The starting design was a nanobody directed at the regulatory protein ArsR from Caldicellulosiruptor.

Target sequence: MTRLNEILYALSDTTRLRILNILAHREQNVSSLVHLIQESQPKVSRHLAYLKNVGLIEARNHAQKRIYSIKEDVFEKYPFLKALIQDLAKVDIFANDLRLLSSLS

Starting nanobody: QLQLQESGPGLVKPSETLSLTCTVSGGYINGLAALWSWIRQPPGKGLEWIGHIGFGESTKYNPSLENRVTISVDTSKNQFSLKLSSVTAADTAVYYCARAHQIGRSGYYFDYRGQGTLVTVSS

Predicted starting complex, target first:
Amino acid sequence: MTRLNEILYALSDTTRLRILNILAHREQNVSSLVHLIQESQPKVSRHLAYLKNVGLIEARNHAQKRIYSIKEDVFEKYPFLKALIQDLAKVDIFANDLRLLSSLS
Amino acid sequence: QLQLQESGPGLVKPSETLSLTCTVSGGYINGLAALWSWIRQPPGKGLEWIGHIGFGESTKYNPSLENRVTISVDTSKNQFSLKLSSVTAADTAVYYCARAHQIGRSGYYFDYRGQGTLVTVSS
Repeated sequence: MTRLNEILYALSDTTRLRILNILAHREQNVSSLVHLIQESQPKVSRHLAYLKNVGLIEARNHAQKRIYSIKEDVFEKYPFLKALIQDLAKVDIFANDLRLLSSLS
Repeated sequence: QLQLQESGPGLVKPSETLSLTCTVSGGYINGLAALWSWIRQPPGKGLEWIGHIGFGESTKYNPSLENRVTISVDTSKNQFSLKLSSVTAADTAVYYCARAHQIGRSGYYFDYRGQGTLVTVSS
């Protein structure tokens, strides 16, 4: 149907929401995401590929690691996504992810 | 290409508030995972991290600056700001704004930095 439908479908998975929430606060490589999310690396990698193909995240190489981040202009294009991610902090599973992320710094 | 430019008074009186603005061009502050940061270099010393502001206006500051620091963002102007209160001669330094990233636990690094602006606290 529309670009919006593609984005909403991408957001319909708890693991992808967890990935987006974590990346909104700090960039990650795959091994760091696997540690934070506690899912298999193949599953995490497939979700990352999905989010990248939809245009919500991007990847780059840094210090011989592939680093994922929220695509630079995505919150400007989709203000509702920024608001949604900000509200995830009110939900236990996502708040716990951020708590663990903070303890690693 | 992303560019950062510091602006503000170069001379500040003791006990007053140092106020600087960083204007970002060639990119958007509202982007994710970026930590919009202030660093400084006092004369004859190394770089000192002041703090940053990230997603959701989440801030983190150098503990040694004892809550004298406020970093804020104005996305409508594509700017972020530093306020450092109660300054003394020890706060004389070249101040830089920078874009930083933190990758998991391992690395806090800057990919873009302004040219810096000297702020002198006259005593």

Numbering is sequential along each chain, and residues belong to the nanobody unless assigned to ArsR or the target. All structures and effects on binding were a prediction model's presumably reasonable estimates, not measurements.

In CDR2, Phe55 lay against a helical patch formed by target Ala24, His25, Phe75, Lys82, Ile85 and Gln86, while Asn30 of CDR1 hydrogen-bonded to target Lys82. In CDR3, Arg99 formed a salt bridge with target Glu72, and His101, Gln102 and Gly104 followed the ArsR loop at Arg26 and Glu27. Ile103 and Tyr109 covered the target strand residues Arg60, His62 and Ile67, and Arg105 met target Leu104. Each step was made from, and compared with, the best design so far, called the reference.

## Step 1: positions 55 and 102

Together, p.Phe55Gly and p.Gln102Thr were predicted to be severely damaging. The model could not place the variant reliably. Glycine removed the ring that had covered the helical patch, and branched threonine may have fitted poorly beside target Arg26. The starting design remained the reference.

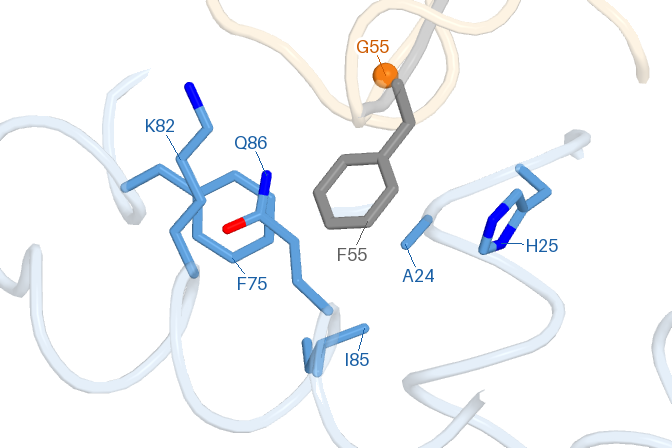
The p.Phe55Gly change overlaid on the reference pose near target Ala24, Phe75 and Ile85, with old side chains gray, new ones orange and target residues blue. Throughout, dashed lines are the polar contacts of just the one model drawn; the text counts only contacts that most of the models share.

## Step 2: positions 32 and 103

Combining p.Leu32Gly with p.Ile103Gly gave a better predicted binder, which became the reference. Leu32 had lacked a steady partner, whereas Gly32 grazed target Ala24, Ile70 and Phe75. Ala33 gained a backbone hydrogen bond to target Ala24, and Asn30 a hydrogen bond to target Glu76, suggesting that less bulk let CDR1 settle closer. Gly103 gave up the packing against target His62 and Ile67, and its neighbors lost hydrogen bonds to target Arg26 and Glu27, so the changes need not both have helped.

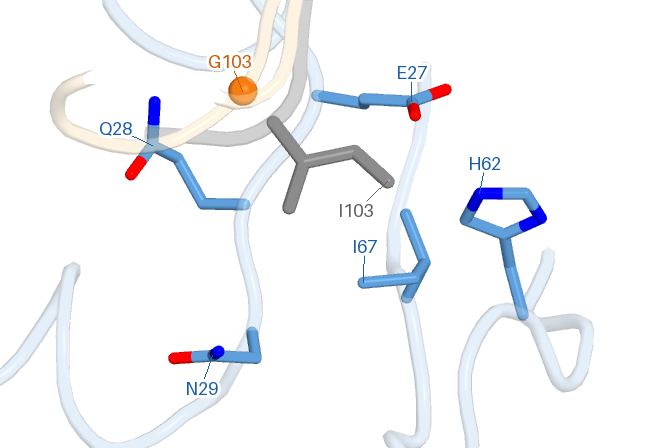
The p.Ile103Gly change beside target Glu27, His62 and Ile67.

## Step 3: positions 30 and 32

With p.Asn30Gln and p.Gly32Arg, the nanobody was less likely to bind, by the model. No dependable pose emerged. The longer glutamine may have misaligned the hydrogen bonds to target Glu76 and Lys82, while arginine brought bulk and charge where glycine had approached the target.

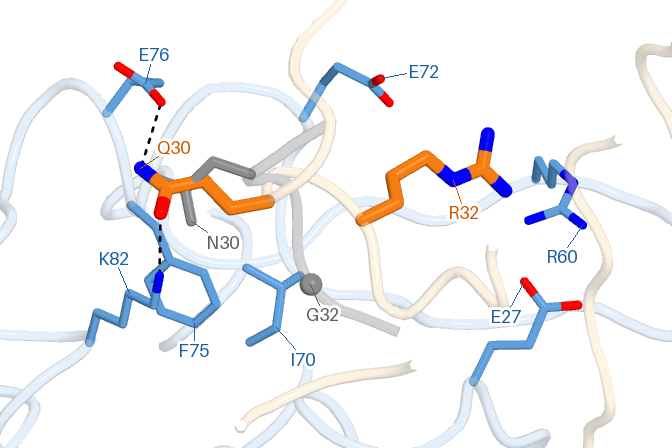
The p.Asn30Gln and p.Gly32Arg changes near target Ile70, Phe75, Glu76 and Lys82.

## Step 4: positions 30 and 109

The pair p.Asn30Ser and p.Tyr109Trp was predicted to destabilize the complex greatly, and its placement was uncertain. Serine was possibly too short to bridge target Glu76 and Lys82. Tryptophan lacked the hydroxyl of Tyr109, a residue that had hydrogen-bonded to target Glu27 and Arg60 in the reference.

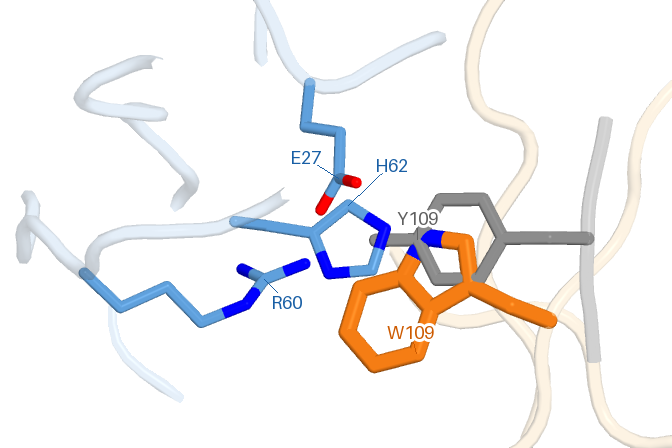
The p.Tyr109Trp change beside target Glu27, Arg60 and His62.

## Step 5: positions 55 and 101

Introducing p.Phe55Leu and p.His101Gln produced a far poorer predicted binder, without a trustworthy pose. Leucine, although hydrophobic, offered the helical patch no flat aromatic face. Glutamine may not have reproduced the way His101 both rested against and hydrogen-bonded to target Glu27.

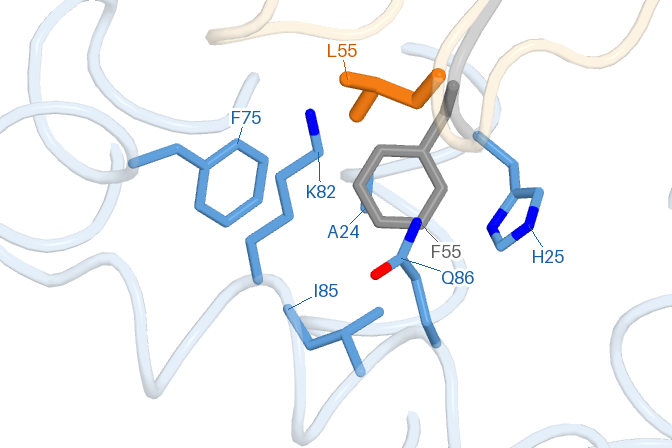
The p.Phe55Leu change overlaid on the reference pose near target His25, Phe75 and Ile85.

## Step 6: positions 32 and 35

The changes p.Gly32His and p.Leu35Tyr were predicted to be highly damaging. Leu35 had made no consistent target contact, and Gly32 only faint ones. The new rings may have crowded the interface or reshaped CDR1, but the model gave no reliable structure to confirm this.

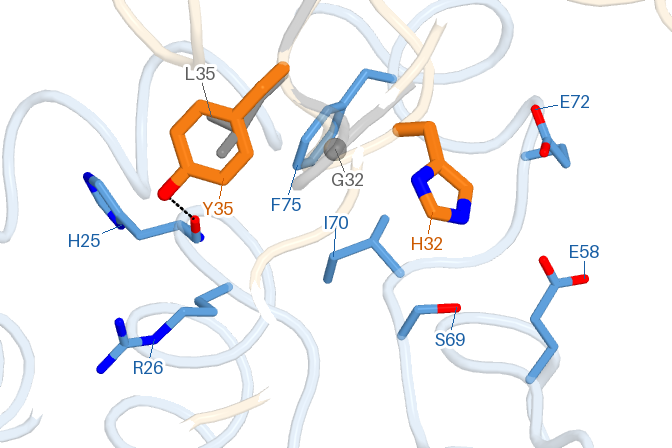
The p.Gly32His and p.Leu35Tyr changes near target His25, Arg26, Ile70 and Phe75.

## Step 7: positions 28 and 109

A variant carrying p.Tyr28Lys and p.Tyr109Trp was a poorer predicted binder. Tyr28 had lain across target Glu72, Asp73 and Glu76, but lysine kept only the last despite its complementary charge. Trp109 hydrogen-bonded to target His62 instead of target Glu27 and Arg60. Gly31 gained backbone hydrogen bonds to target Asp73 and Val74, which apparently did not compensate for the losses, including the bonds from Asn30 to target Glu76 and Lys82.

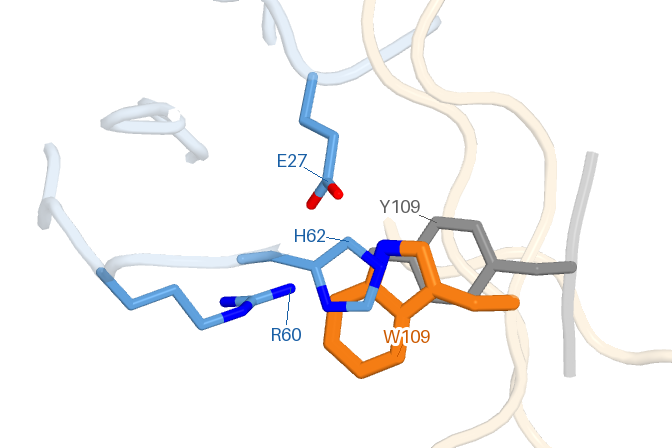
The p.Tyr109Trp change with target Glu27, Arg60 and His62.

## Step 8: positions 28, 33 and 55

Jointly, p.Tyr28Ala, p.Ala33Tyr and p.Phe55Trp made binding much less likely, by the model, which found no convincing arrangement. Ala28 removed a ring from the acidic patch. Ala33 and Phe55 had both sat against target Ala24, where larger aromatic groups may not have fitted.

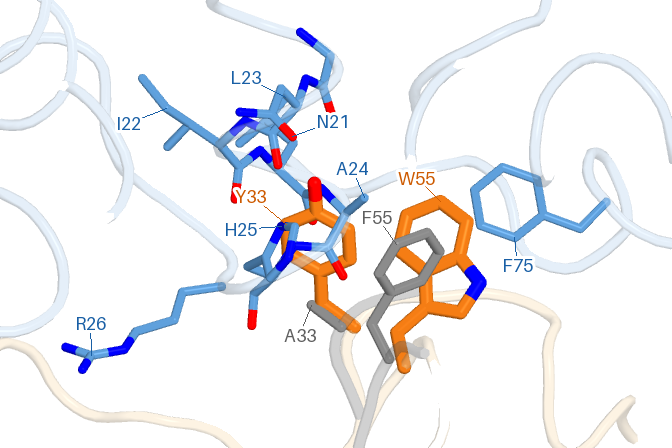
The p.Ala33Tyr and p.Phe55Trp changes overlaid on the reference pose near target Ala24, His25, Arg26 and Phe75.

## Step 9: positions 30 and 103

Pairing p.Asn30Thr with p.Gly103Arg was predicted to destabilize the complex severely, leaving the pose unresolved. Threonine lacked the amide suited to bridging target Glu76 and Lys82, and arginine may have placed an unfavorable positive charge near target Arg26.

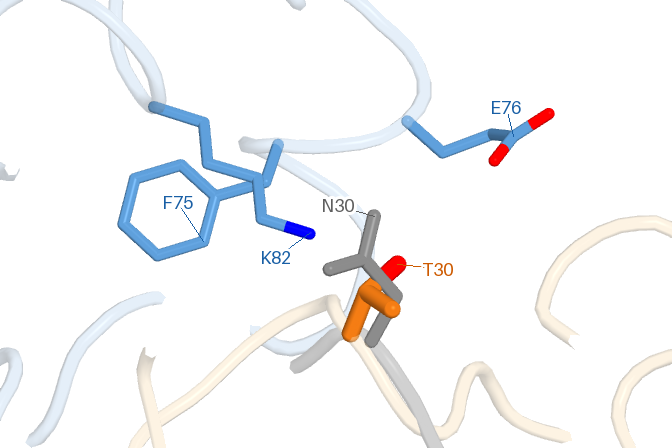
The p.Asn30Thr change beside target Phe75, Glu76 and Lys82.

## Step 10: positions 56 and 103

The combination of p.Gly56His and p.Gly103Asn was a much poorer predicted binder and could not be positioned with confidence. Gly56 had brushed target Gln86, and Gly103 the ArsR loop from Arg26 to Gln28. Those faint contacts did not explain the result, although histidine may have crowded neighboring Phe55.

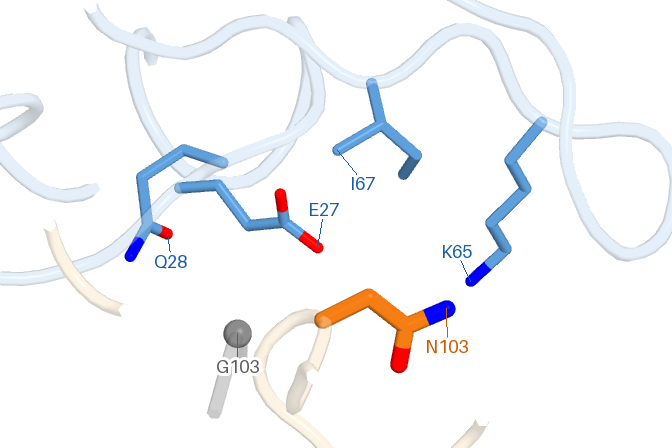
The p.Gly103Asn change near target Glu27, Gln28, Lys65 and Ile67.

## Step 11: positions 56 and 106

The changes p.Gly56Ala and p.Ser106Asp were predicted to be tolerated, ranking about level with the reference, and were not carried forward. Ala56 still only skimmed target Gln86. Asp106 came lightly against target Lys65 and Ile67, where serine had made no steady contact. Meanwhile, Ala33 lost its backbone bond to target Ala24, and Gln102 its packing against target Arg26.

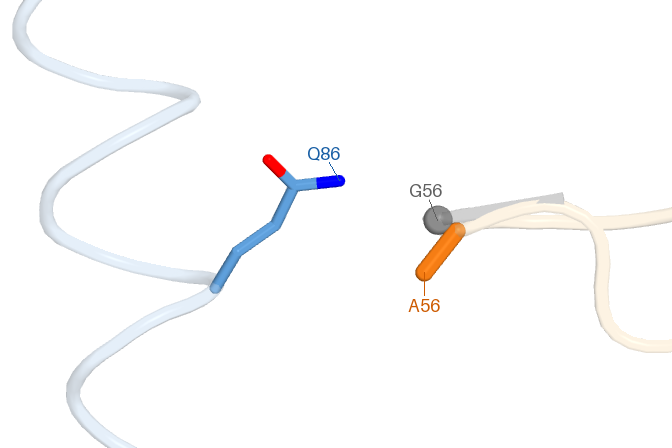
The p.Gly56Ala change beside target Gln86.

## Step 12: positions 28 and 109

With p.Tyr28Leu and p.Tyr109Leu, modelled binding became far less likely, and no pose was credible. Leucine offered neither ring nor hydroxyl, probably a poor match for the charged surfaces around target Glu72 and Arg60 that the tyrosines had covered.

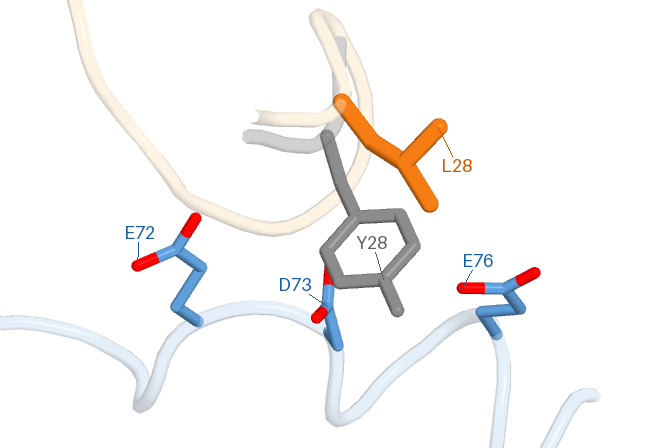
The p.Tyr28Leu change near target Glu72, Asp73 and Glu76.

## Step 13: positions 28, 102 and 104

The set p.Tyr28Phe, p.Gln102Lys and p.Gly104Gln was predicted to be strongly damaging, with no reliable placement. Phe28 removed only a hydroxyl, Lys102 may have been repelled by target Arg26, and Gln104 may have been too long to lie along the same ArsR loop. Their contributions could not be separated.

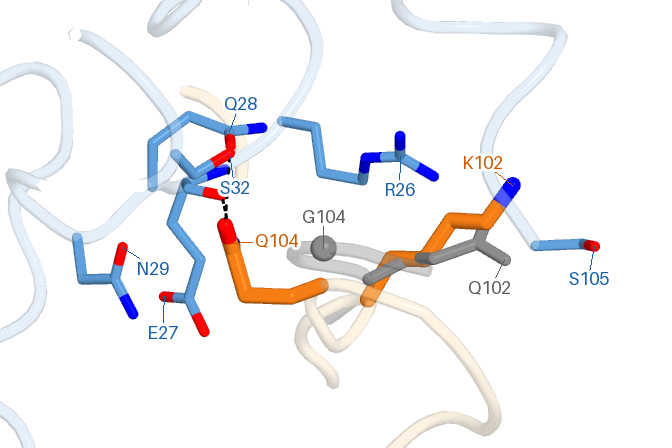
The p.Gly104Gln and p.Gln102Lys changes near target Arg26, Glu27 and Gln28.

## Step 14: positions 35, 100 and 109

Together, p.Leu35Tyr, p.Ala100Ser and p.Tyr109Asp yielded a far poorer predicted binder of uncertain orientation. Aspartate removed the ring lying on target His62 and may have been repelled by target Glu27. Leu35 and Ala100 had lacked steady target partners, so any effect there was possibly on loop shape.

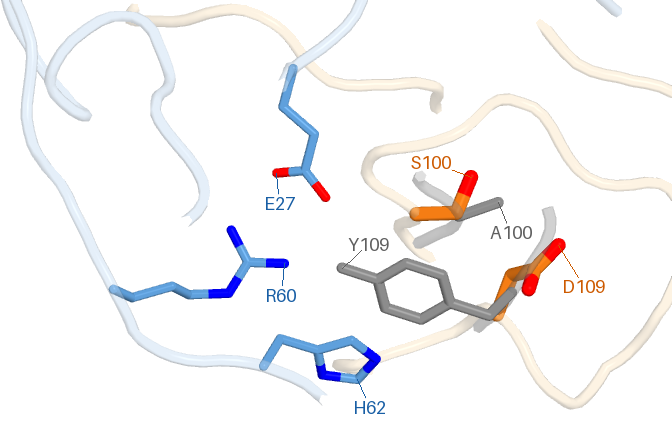
The p.Tyr109Asp and p.Ala100Ser changes near target Glu27, Arg60 and His62.

## Step 15: positions 32 and 55

Introducing p.Gly32Leu and p.Phe55Thr was predicted to destabilize the complex greatly, and the model settled on no clear pose. Leu32 had been compatible with a defined interface in the starting design. Suspicion therefore fell more on small, polar threonine, which was unlikely to cover target Phe75 and Ile85 as the ring had.

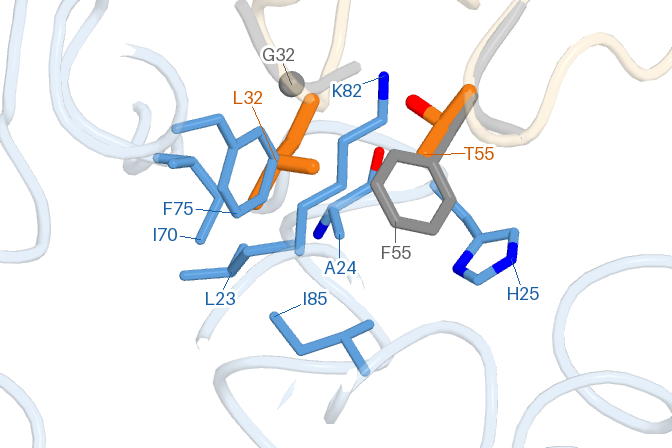
The p.Phe55Thr and p.Gly32Leu changes overlaid on the reference pose near target Ala24, Ile70, Phe75 and Ile85.

## Step 16: positions 27 and 28

The variant with p.Gly27Arg and p.Tyr28Ala was less likely to bind, by the model. Arg27 turned a faint contact with target Glu72 into a salt bridge, but Ala28 only grazed the acidic patch. As in step 7, Gly31 bonded to the target backbone while Asn30 lost its hydrogen bonds, suggesting that Tyr28 had helped hold CDR1 in position.

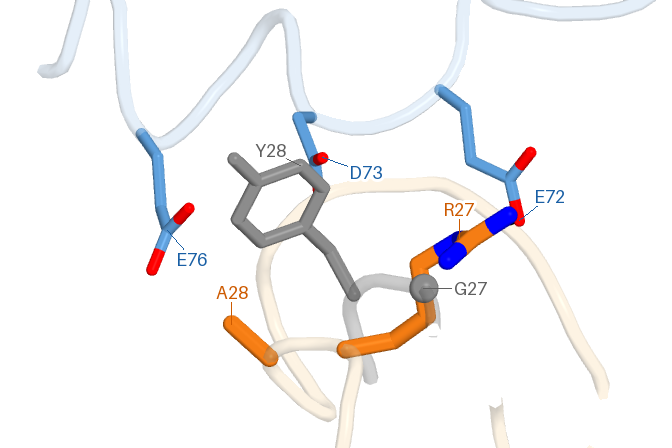
The p.Tyr28Ala and p.Gly27Arg changes beside target Glu72, Asp73 and Glu76.

## Step 17: positions 56, 103 and 104

The set p.Gly56Ala, p.Gly103Ile and p.Gly104Ser was predicted to be advantageous, and this variant replaced the step 2 design as the reference. Ala56 now rested against target Gln86, more closely than in step 11. The restored Ile103 lightly touched target Arg26, Glu27 and His62, and Ser104 skimmed target Arg26 and Ser105, while Ala33 lost its backbone bond to target Ala24. These modest shifts did not fully explain the gain, though replacing glycines may have stiffened the loops.

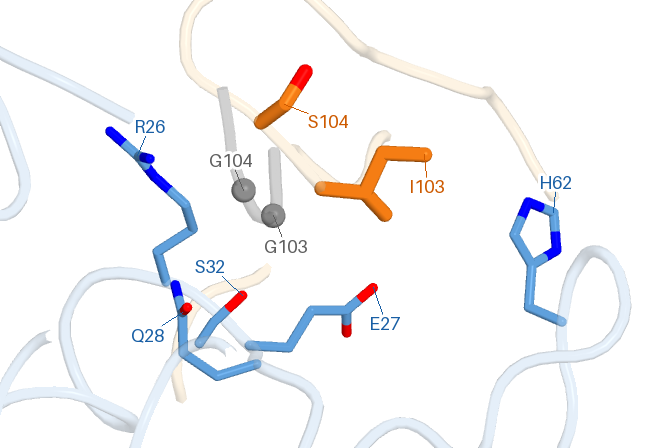
The p.Gly104Ser and p.Gly103Ile changes near target Arg26, Glu27, Gln28 and His62.

## Step 18: positions 105 and 106

Adding p.Arg105Tyr and p.Ser106Asp was predicted to stabilize the complex, and both were carried forward. Arg105 had leaned on target Ser105, whereas Tyr105 bonded to that residue's backbone and lay against target Ser32 and Leu104. Unlike the unengaged serine, Asp106 formed a salt bridge with target Lys65 and a hydrogen bond to target Asn29. Gln102 and Ile103 also recovered their starting contacts. Aspartate had made only faint contacts in step 11, so its fit probably depended on the surrounding loop.

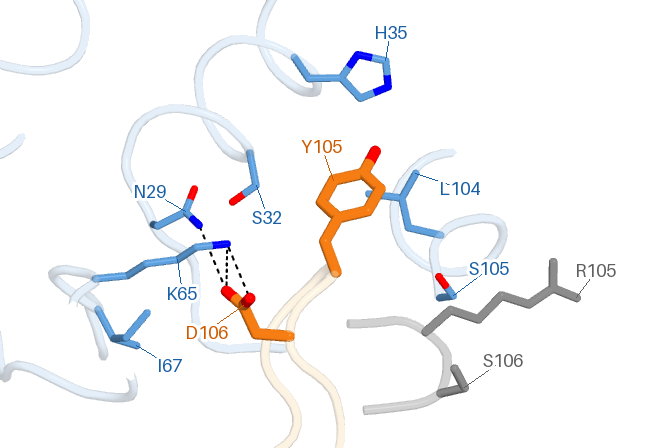
The p.Arg105Tyr and p.Ser106Asp changes near target Asn29, Ser32, Lys65 and Leu104, with the previous binder overlaid on the new pose.

## Step 19: positions 101 and 105

Combining p.His101Tyr with p.Tyr105Lys gave a much poorer predicted binder that lacked a dependable pose. Tyrosine may have been too large to replace His101 against target Glu27, and flexible lysine removed the ring that had covered target Ser32 and Leu104.

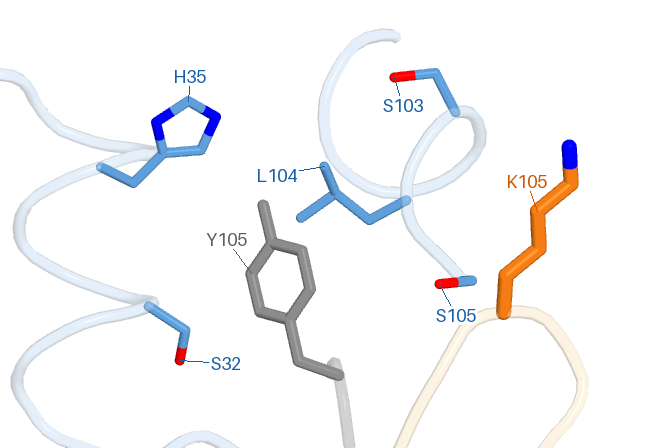
The p.Tyr105Lys change overlaid on the reference pose near target Ser32, Leu104 and Ser105.

## The final design and what the predictions favored

The step 18 design was the best overall and a far better predicted binder than the start, with a moderately confident interface. It carried p.Leu32Gly, p.Gly56Ala, p.Gly104Ser, p.Arg105Tyr and p.Ser106Asp.

Final nanobody: QLQLQESGPGLVKPSETLSLTCTVSGGYINGGAALWSWIRQPPGKGLEWIGHIGFAESTKYNPSLENRVTISVDTSKNQFSLKLSSVTAADTAVYYCARAHQISYDGYYFDYRGQGTLVTVSS

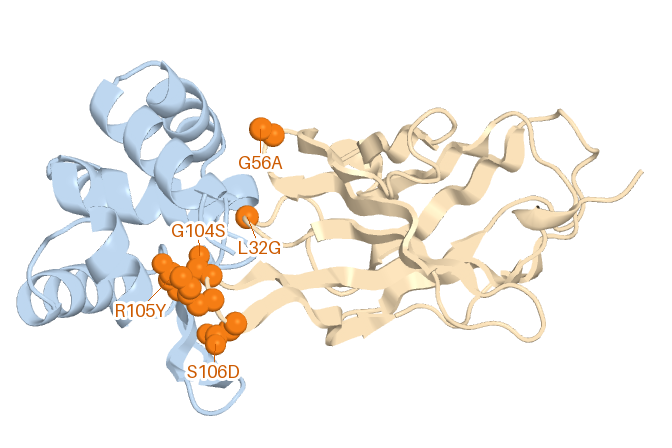
The final complex, with the target pale blue, the binder pale orange and side chains differing from the start as orange spheres.

Because changes always came in groups, preferences at single positions remained inferences. On the helical face, the predictions favored phenylalanine at 55, with small residues at 32, 33 and 56. They also favored Tyr28 across the acidic patch and Asn30 bridging target Glu76 and Lys82. Arg99 paired with target Glu72 but was never varied.

Along the ArsR loop and strands, they favored hydrogen bonding by His101 and Gln102 to target Glu27, and by a small Ser104 to target Arg26 and Gln28. Hydrophobic Ile103, aromatic Tyr105, acidic Asp106 opposite target Lys65, and Tyr109 against target Arg60 and His62 completed the interface.

The predictions disfavored every variant that replaced Tyr28, Asn30, Phe55, His101, Gln102 or Tyr109, even conservatively, or that put bulk at 32, 33 or 56. Positive charge facing the acidic patch did not rescue the variants that had lost Tyr28.